Side chains at the interface of a minibinder and a universal stress protein

The target is a universal stress protein from Kribbella: MNYDAEERRIQLRQEKAPGTPAIVVGIDGSATSWDAFAWAAGEAVRTHGHLVAVYVMPYAEPTAILAAPYAYGAAASSRQELADEIKADAVRRAGEAGVPISFVSEYGDAIGTLTEIARTVDAHLIVVGRSAKRWHRLTGSLGHRLTCRKDAPVVVVVP

The starting design is a 65-residue minibinder: MVVAFVLQPYDPERVDATVARLRRRFPGIISIMRTASGRLIVIDFSGYDDDEARRIHDEVEAALR

The two are predicted to dock like this:
């Protein structure tokens, strides 16, 4: 078990008021992900819910780390800087909408991470932006994990 | 997997006709979900493999364009 991820899950549960509906939204900084964020924020406002914004960072390949350690260090710093910028933007947008928000950034598989966070906060909706090149992978993996549970969330795709 | 698409930016009458056509094309897996923000078209991909689910999704997406 990853202690850092477990600590984040505990903190996330504590940030959401008990009994408040939760909506998970995946963001990556793209315009389509911010459209998804806007939809999710609006739904959270209307349901008096809590928004959970998730930025999933992909792992670097281990061979690339060994071959170019200086480039790996710069890439890791750049990913953290992007995560900080996305967080700041998400918090600002949530504040303008008047919706409480939690932000999570984690390394991992996008679909697995979104699913686990949704389970952690008992979210009924996972909101994502449309991406033609990534949709095949998201649809297949998410469907497999979600169909194993009766209370699986609905994945909302915002055009 | 259950996937839903936002319908609110489209003409409601055009959307209704499109949804009716899709329900005839794919009986038993197309429905409407109401949320606080509006209507979603819902596609139940349970029991479909990834390739079939992707093909259905692409057809529905194209129809809503």
């Amino acid at each position: 078990m990853n202690y850092d991820a477990e600590e984040r899950r505990i903190q996330l549960r504590q940030e959401k008021a008990p009994g408040t509906p939760a909506i998970v939204v995946g963001i990556d900084g793209s315009a389509t992900s911010w459209d998804a964020f806007a939809w999710a924020a609006g739904e959270a406002v209307r349901t008096h819910g809590h928004l959970v914004a998730v930025y999933v960072m992909p792992y670097a390949e281990p061979t690339a780390i060994l071959a170019a350690p200086y480039a790996y260090g710069a890439a890791a710093s750049s990913r953290q800087e992007l995560a900080d910028e996305i967080k700041a933007d998400a918090v600002r947008r949530a504040g303008e909408a008047g919706v409480p928000i939690s932000f999570v950034s984690e390394y991992g598989d996008a679909i697995g991470t979104l699913t686990e966070i949704a389970r952690t906060v008992d979210a009924h909706l996972i909101v994502v932006g449309r991406s033609a090149k990534r949709w095949h992978r998201l649809t297949g993996s998410l469907g497999h994990r979600l169909t194993c549970r009766k209370d699986a969330p609905v994945v909302v795709v915002v055009p | 997997m259950v996937v839903a698409f936002v319908l609110q930016p489209y003409d409601p009458e055009r959307v209704d006709a499109t949804v009716a056509r899709l329900r005839r094309r794919f009986p038993g897996i197309i429905s409407i979900m109401r949320t606080a923000s509006g209507r979603l078209i819902v596609i139940d991909f349970s029991g479909y493999d990834d390739d079939e689910a992707r093909r259905i999704h692409d057809e529905v997406e194209a129809a809503l364009r």

The site centres on a target strand running from Val154 to Val158, which pairs with the binder's first strand through backbone hydrogen bonds. Around it the target offers a helix bearing Trp39, Glu43 and Arg46, and a stretch bearing Arg130, Trp135 and His136. All structures and binding outcomes here are computed predictions, not laboratory measurements. Every mutation is in the binder, and each variant is compared with its parent, the best design so far.

Q: Binder Val2 rests against target Val154 and pairs its backbone with target Val155. What does V2I do?

A: Predicted binding is about the same, and the parent stays. Ile2 keeps both contacts, and binder Phe5 now meets target Trp135. The extra carbon seems to add little.

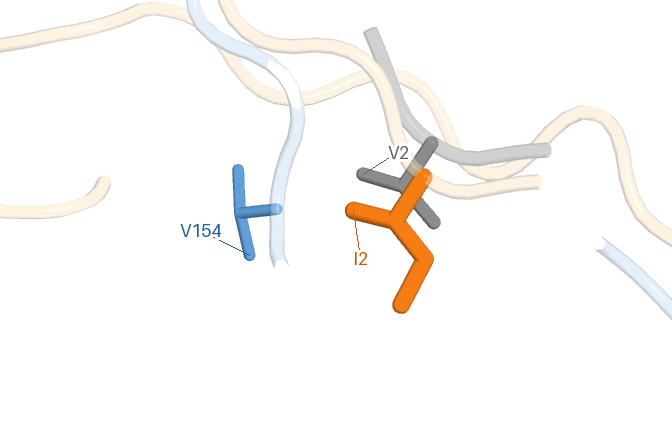
V2I beside target Val154, with the old side chain gray, the new one orange and the target's residues blue. Each close-up shows one of several predicted models, with close polar atoms joined by dashes; some don't hold up in repeat predictions, and the text doesn't count them.

Q: Binder Pro9 sits in a loop, without lasting contact with the target. What about P9Y?

A: It is expected to hurt badly, and the binder can no longer be placed reliably. With no contact to lose at this position, the interface offers no clear explanation.

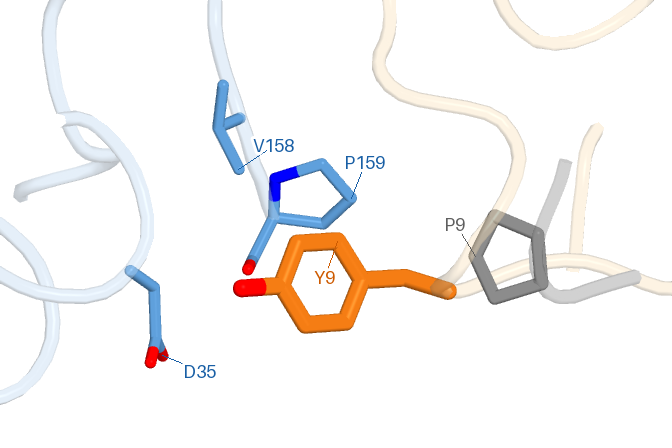
P9Y laid onto the parent's pose, near target Asp35, Val158 and Pro159.

Q: Binder Ala4, in the first strand, makes backbone hydrogen bonds with target Val155 and Val157. How does A4V fare?

A: It is predicted to weaken binding greatly, leaving no dependable pose. A branched side chain probably lacks room where the two strands draw together.

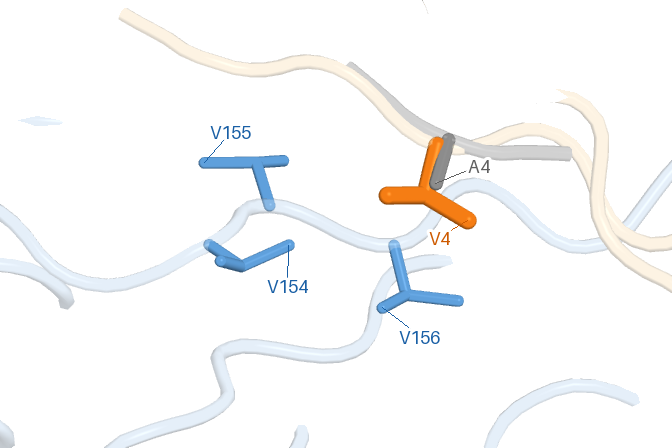
A4V beside target Val154, Val155 and Val156.

Q: Arg65, at the binder's end, lies near the similarly charged target Arg130. What follows from R65D?

A: The predicted effect is neutral, so the mutation is not kept. Asp65 forms a salt bridge with target Arg130, and binder Met1 gains contact with target Leu146 and Val155. A charge pair at a presumably mobile chain end may be worth little.

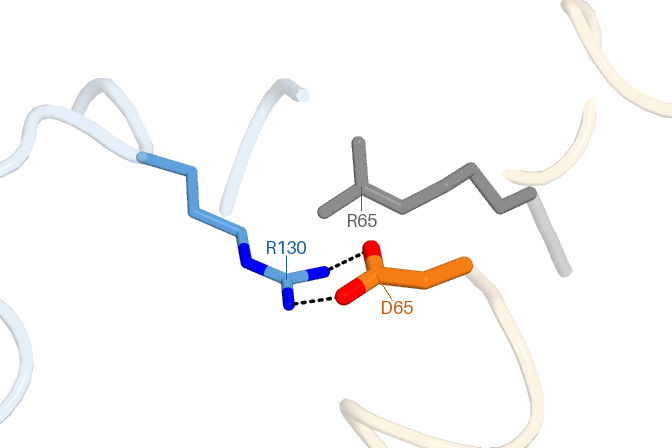
R65D beside target Arg130.

Q: Binder Val3 touches target Trp135, Ala4 pairs with the target strand, and Leu40, in the binder's third strand, touches target Val156. What do V3M, A4W and L40W do together?

A: They are predicted to impair binding, and the pose becomes uncertain. Two tryptophans may crowd the strand pairing, though no single mutation can be blamed.

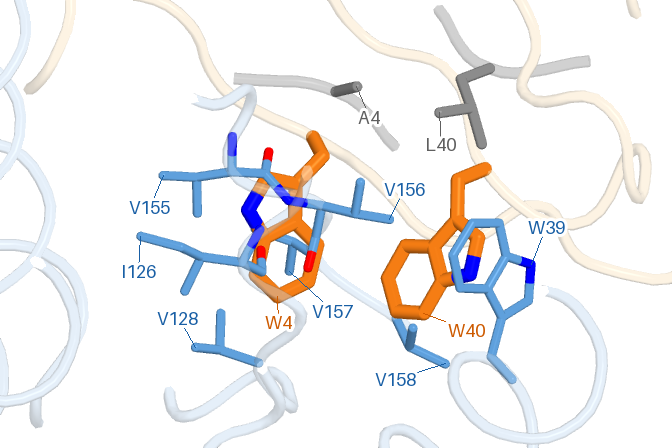
A4W and L40W laid onto the parent's pose, with target residues including Trp39 and Val155 to Val158.

Q: Binder Val6 lies against target Trp39 and Val158. In a binder loop, Ala36 touches target Arg46 and bonds through its backbone to target Glu43. What about V6S with A36E?

A: The predicted effect is negative, with no settled placement. Serine gives up nonpolar surface, and glutamate may be repelled by target Glu43. Either could be responsible.

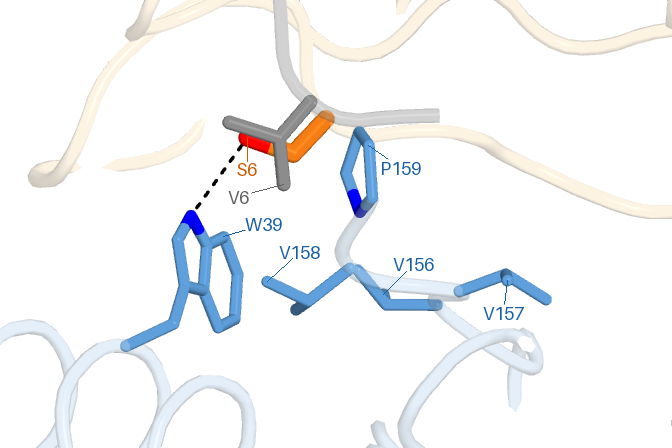
V6S near target Trp39 and Val156 to Pro159.

Q: Met33, in the binder's second strand, leans on target Val154. What does M33F do?

A: It is expected to hurt, and no reliable complex emerges. A rigid ring may fit poorly where flexible methionine can adapt.

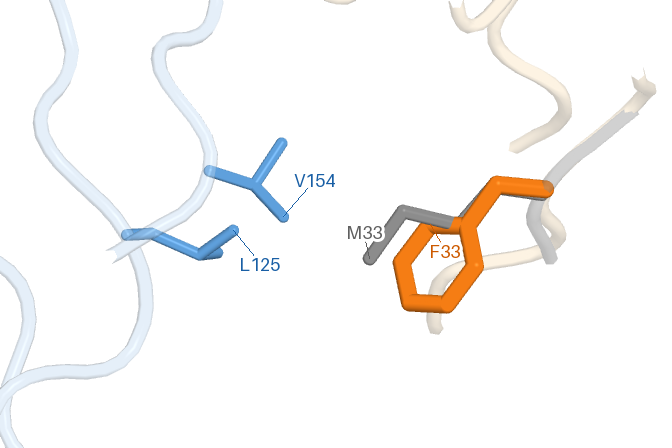
M33F near target Leu125 and Val154.

Q: Binder Phe5 lies against target Val157, while binder Ser37, in a loop, touches target Trp39 and hydrogen-bonds to target Glu43 and Arg46. How do F5I and S37N fare?

A: They are predicted to improve binding, and this variant becomes the parent. Ile5 only grazes target Val157. Asn37 nestles against target Trp39 and Glu43 and bonds to their backbones, while keeping its own backbone bond to Glu43 and a bond to Arg46. Binder Ala4 gains contact with target Val156, and binder Thr35 with target Trp39. The longer amide plausibly anchors the loop better, but the two mutations are not tested apart.

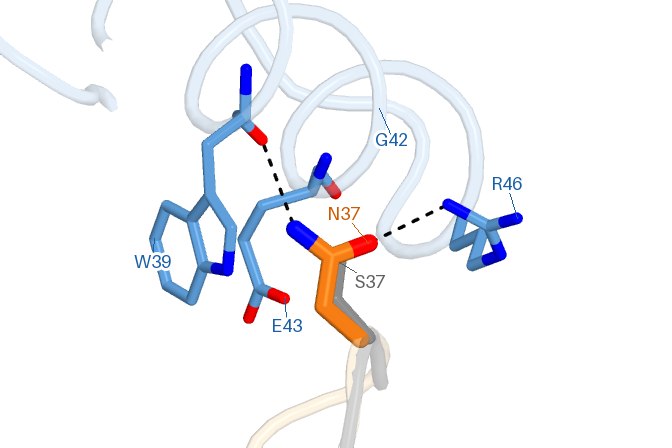
S37N among target Trp39, Gly42, Glu43 and Arg46.

Q: Binder Val6 touches target Trp39 and Val158. In the binder's second helix, His57 meets target Trp135 and Glu61 forms a salt bridge with target Arg130. What happens with V6L, H57F and E61Q?

A: The predicted effect is strongly negative, and the binder sits differently. Leu6 pairs with target Val157 and touches Val158, Phe57 lies against target Trp39, Glu43, Leu125 and Val157, and Gln61 just brushes target Val157. The helix has left its former partners, suggesting that the old residues together help set the orientation.

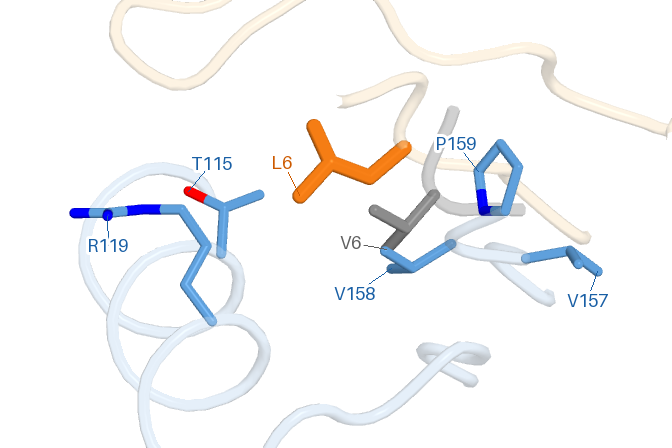
V6L with the parent laid onto the new pose, near target Thr115, Arg119 and Val157 to Pro159.

Q: Binder Ala4 pairs with the target strand and touches its Val156, binder Ala36 meets target Glu43 and Arg46, and binder Arg65 is near target Arg130. What about A4L, A36S and R65I?

A: They are predicted to weaken binding sharply, and the binder finds no definite position. Crowding by Leu4 would agree with A4V, although the other mutations may contribute.

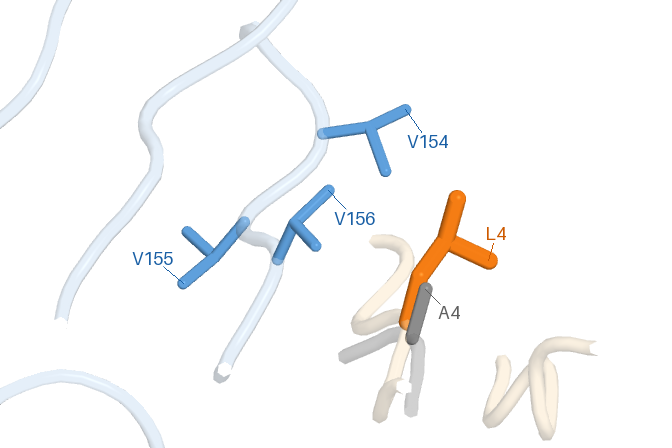
A4L beside target Val154, Val155 and Val156.

Q: Binder Thr35 touches target Trp39 and bonds to target Glu43, binder Ala36 meets target Glu43 and Arg46, and binder Asp44, in the third strand, has no regular target partner. What do T35H, A36N and D44W do?

A: They are expected to hurt a great deal, with no trustworthy pose. Larger residues may disturb the hydrogen bonds to the target helix, or Trp44 may upset the binder's own fold.

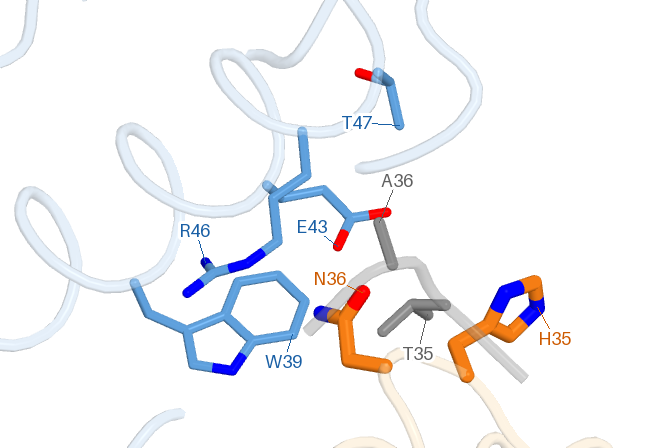
T35H and A36N laid onto the parent's pose, near target Trp39, Glu43, Arg46 and Thr47.

Q: Binder Ala4 sits against the target strand, binder Phe45 and Arg54 both touch target Trp135, and Arg54 also touches and bonds to target His136. How do A4V, F45L and R54W fare?

A: They are predicted to impair binding severely, and placement is unreliable. A4V does similar harm alone, so it may be explanation enough.

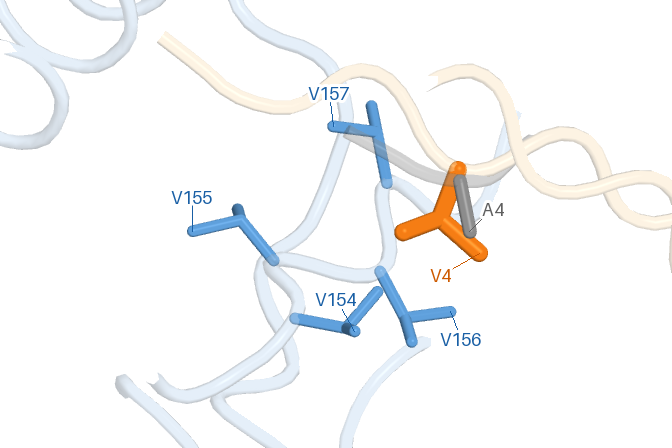
A4V laid onto the parent's pose, beside target Val154 to Val157.

Q: Binder Val2 and Ala4 pair with the target strand, touching its Val154 and Val156 respectively, and binder Leu40 meets target Trp39 and Val156. What about V2W, A4M and L40I?

A: The predicted effect is very negative, and no convincing pose results. Even unbranched methionine may be too large at binder position 4, though its effect is not isolated.

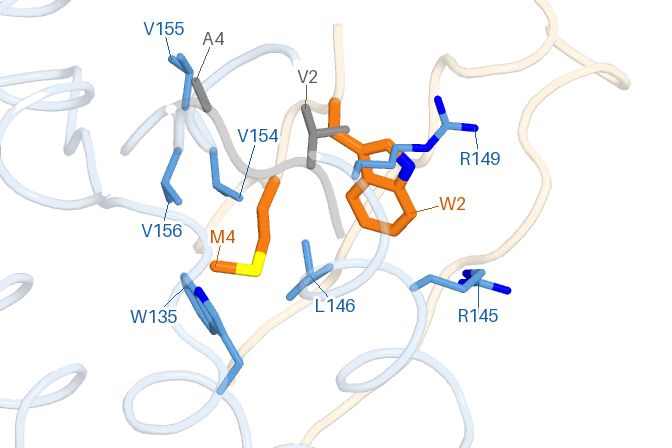
V2W and A4M with target residues including Trp135, Leu146 and Val154 to Val156.

Q: Binder Thr35 contacts target Trp39 and Glu43, binder Arg54 contacts target Trp135 and His136, and binder His57 rests on that same Trp135. What follows from T35Y, R54Y and H57L?

A: They are predicted to weaken binding, and the pose shifts. Tyr35 touches target Trp39, Tyr54 target His136, and Leu57 target Trp135 and Thr139. Binder positions 35, 36 and 37 all lose hydrogen bonds to target Glu43, a loss the new packing apparently does not repay.

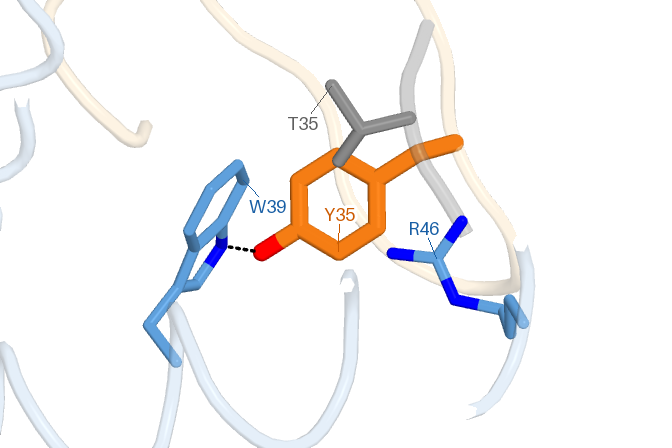
T35Y with the parent laid onto the new pose, near target Trp39 and Arg46.

Q: Binder Val2 touches target Val154, binder Pro9 has no steady target partner, and binder Arg54 contacts target Trp135 and His136. What do V2K, P9Y and R54E do?

A: They are expected to help, and all three pass into the new parent. Lys2 keeps the backbone bond to target Val155 but leaves Val154, Tyr9 makes no lasting contact, and Glu54 touches only target His136. Binder Met33 gains target Leu125, while binder Met1 loses target Thr139. These contacts do not explain the gain. Since P9Y alone is very unfavorable in the starting design, its effect seems to depend on the surrounding sequence.

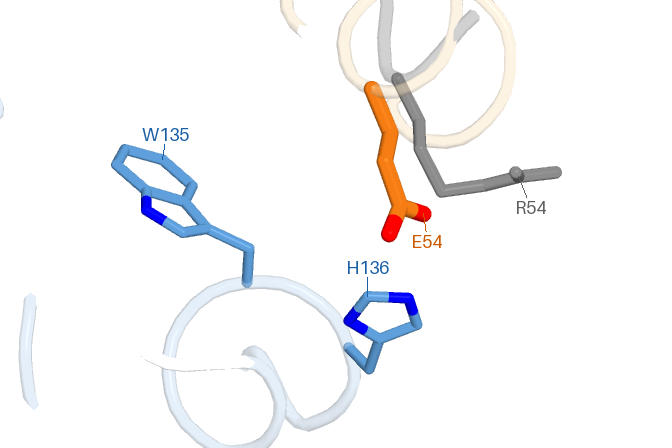
R54E beside target Trp135 and His136.

Q: Binder Val3 now only brushes target Val155 and Val157, and binder Ala36 still meets target Glu43 and Arg46. What about V3L with A36V?

A: The predicted effect is negative. Leu3 reaches target Trp135, Val155 and Val157, while Val36 lies against target Glu43, Arg46 and Thr47 and adds a backbone bond to Arg46. Binder Lys2 gains target Val154, but binder Thr35 loses target Trp39. Added bulk may displace the loop, and more contacts need not mean a better fit.

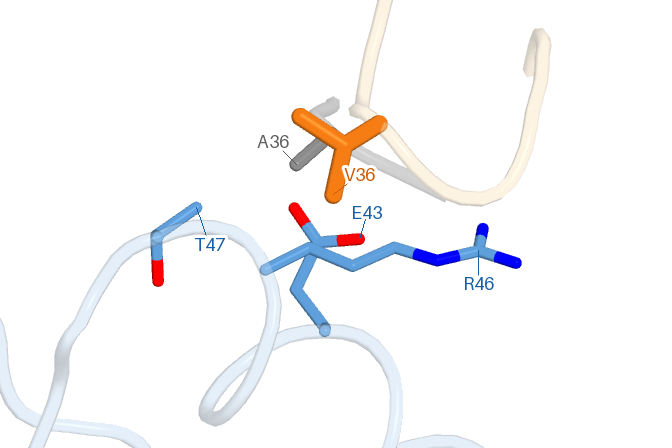
A36V beside target Glu43, Arg46 and Thr47.

Q: With binder Val3 lightly touching target Val155 and Val157, what does V3I do alone?

A: Predicted binding is essentially unchanged, and the parent stays. Ile3 rests on target Trp135 instead, perhaps an even trade.

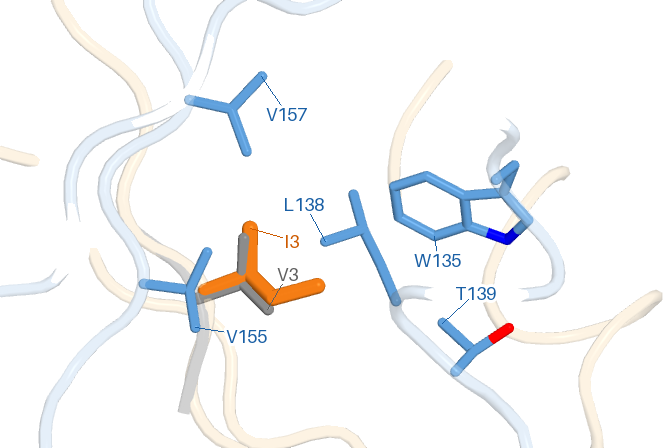
V3I among target Trp135, Leu138, Thr139, Val155 and Val157.

Q: Val6, late in the binder's first strand, lies against target Trp39 and Val158. How does V6P fare?

A: It is predicted to strengthen binding greatly and is kept. Pro6 holds both contacts and adds target Val156. Binder Gln8 now hydrogen-bonds to target Trp39, and binder Tyr9 settles against target Trp39 and Val158, although binder Met33 and Leu40 lose target Leu125 and Val156 respectively. Proline is compact, nonpolar and restricts the backbone, so it may steer the following loop onto the target.

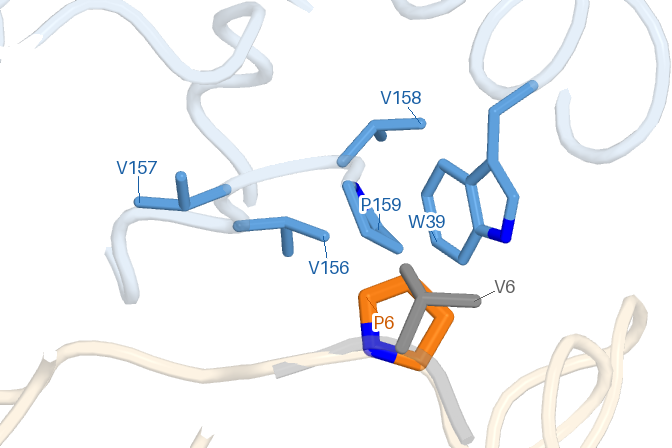
V6P near target Trp39 and Val156 to Pro159.

The best design overall carries V2K, F5I, V6P, P9Y, S37N and R54E. Its interface is modelled with confidence, and it is predicted to bind far better than the start: MKVAIPLQYYDPERVDATVARLRRRFPGIISIMRTANGRLIVIDFSGYDDDEAERIHDEVEAALR

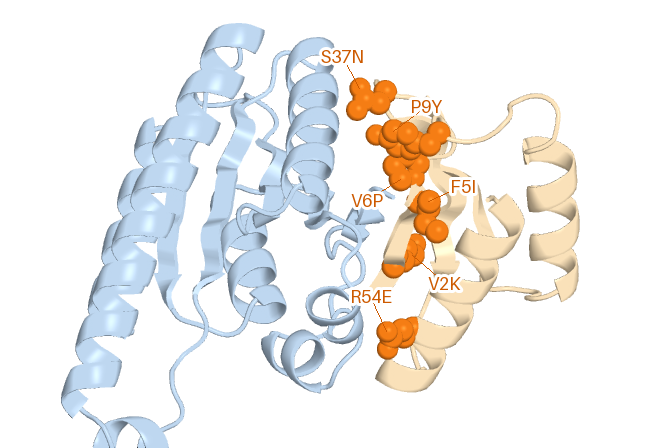
The final complex, with the target pale blue, the binder pale orange and the side chains that differ from the start as orange spheres.

The predictions favor a binder strand whose positions 2 and 4 pair with the backbone of target Val155 and Val157. Binder position 4 is best left as alanine, since every variant enlarging it fares worse, whereas positions 2 and 3 tolerate isoleucine. Proline at binder position 6 gives the clearest single gain, with binder Gln8 and Tyr9 joining it around target Trp39. Against target Val154, methionine is preferred to phenylalanine at binder position 33.

At target Trp39, Glu43 and Arg46, the predictions favor the compact, hydrogen-bonding run of binder Thr35, Ala36 and Asn37, the last tested only alongside Ile5. On the other flank, the favored design sets binder Glu54 and His57 against target Trp135 and pairs binder Glu61 with target Arg130. Combinations that enlarge binder positions 35 or 36, or make position 57 nonpolar, are best avoided, as is extra packing gained at the cost of hydrogen bonds to target Glu43.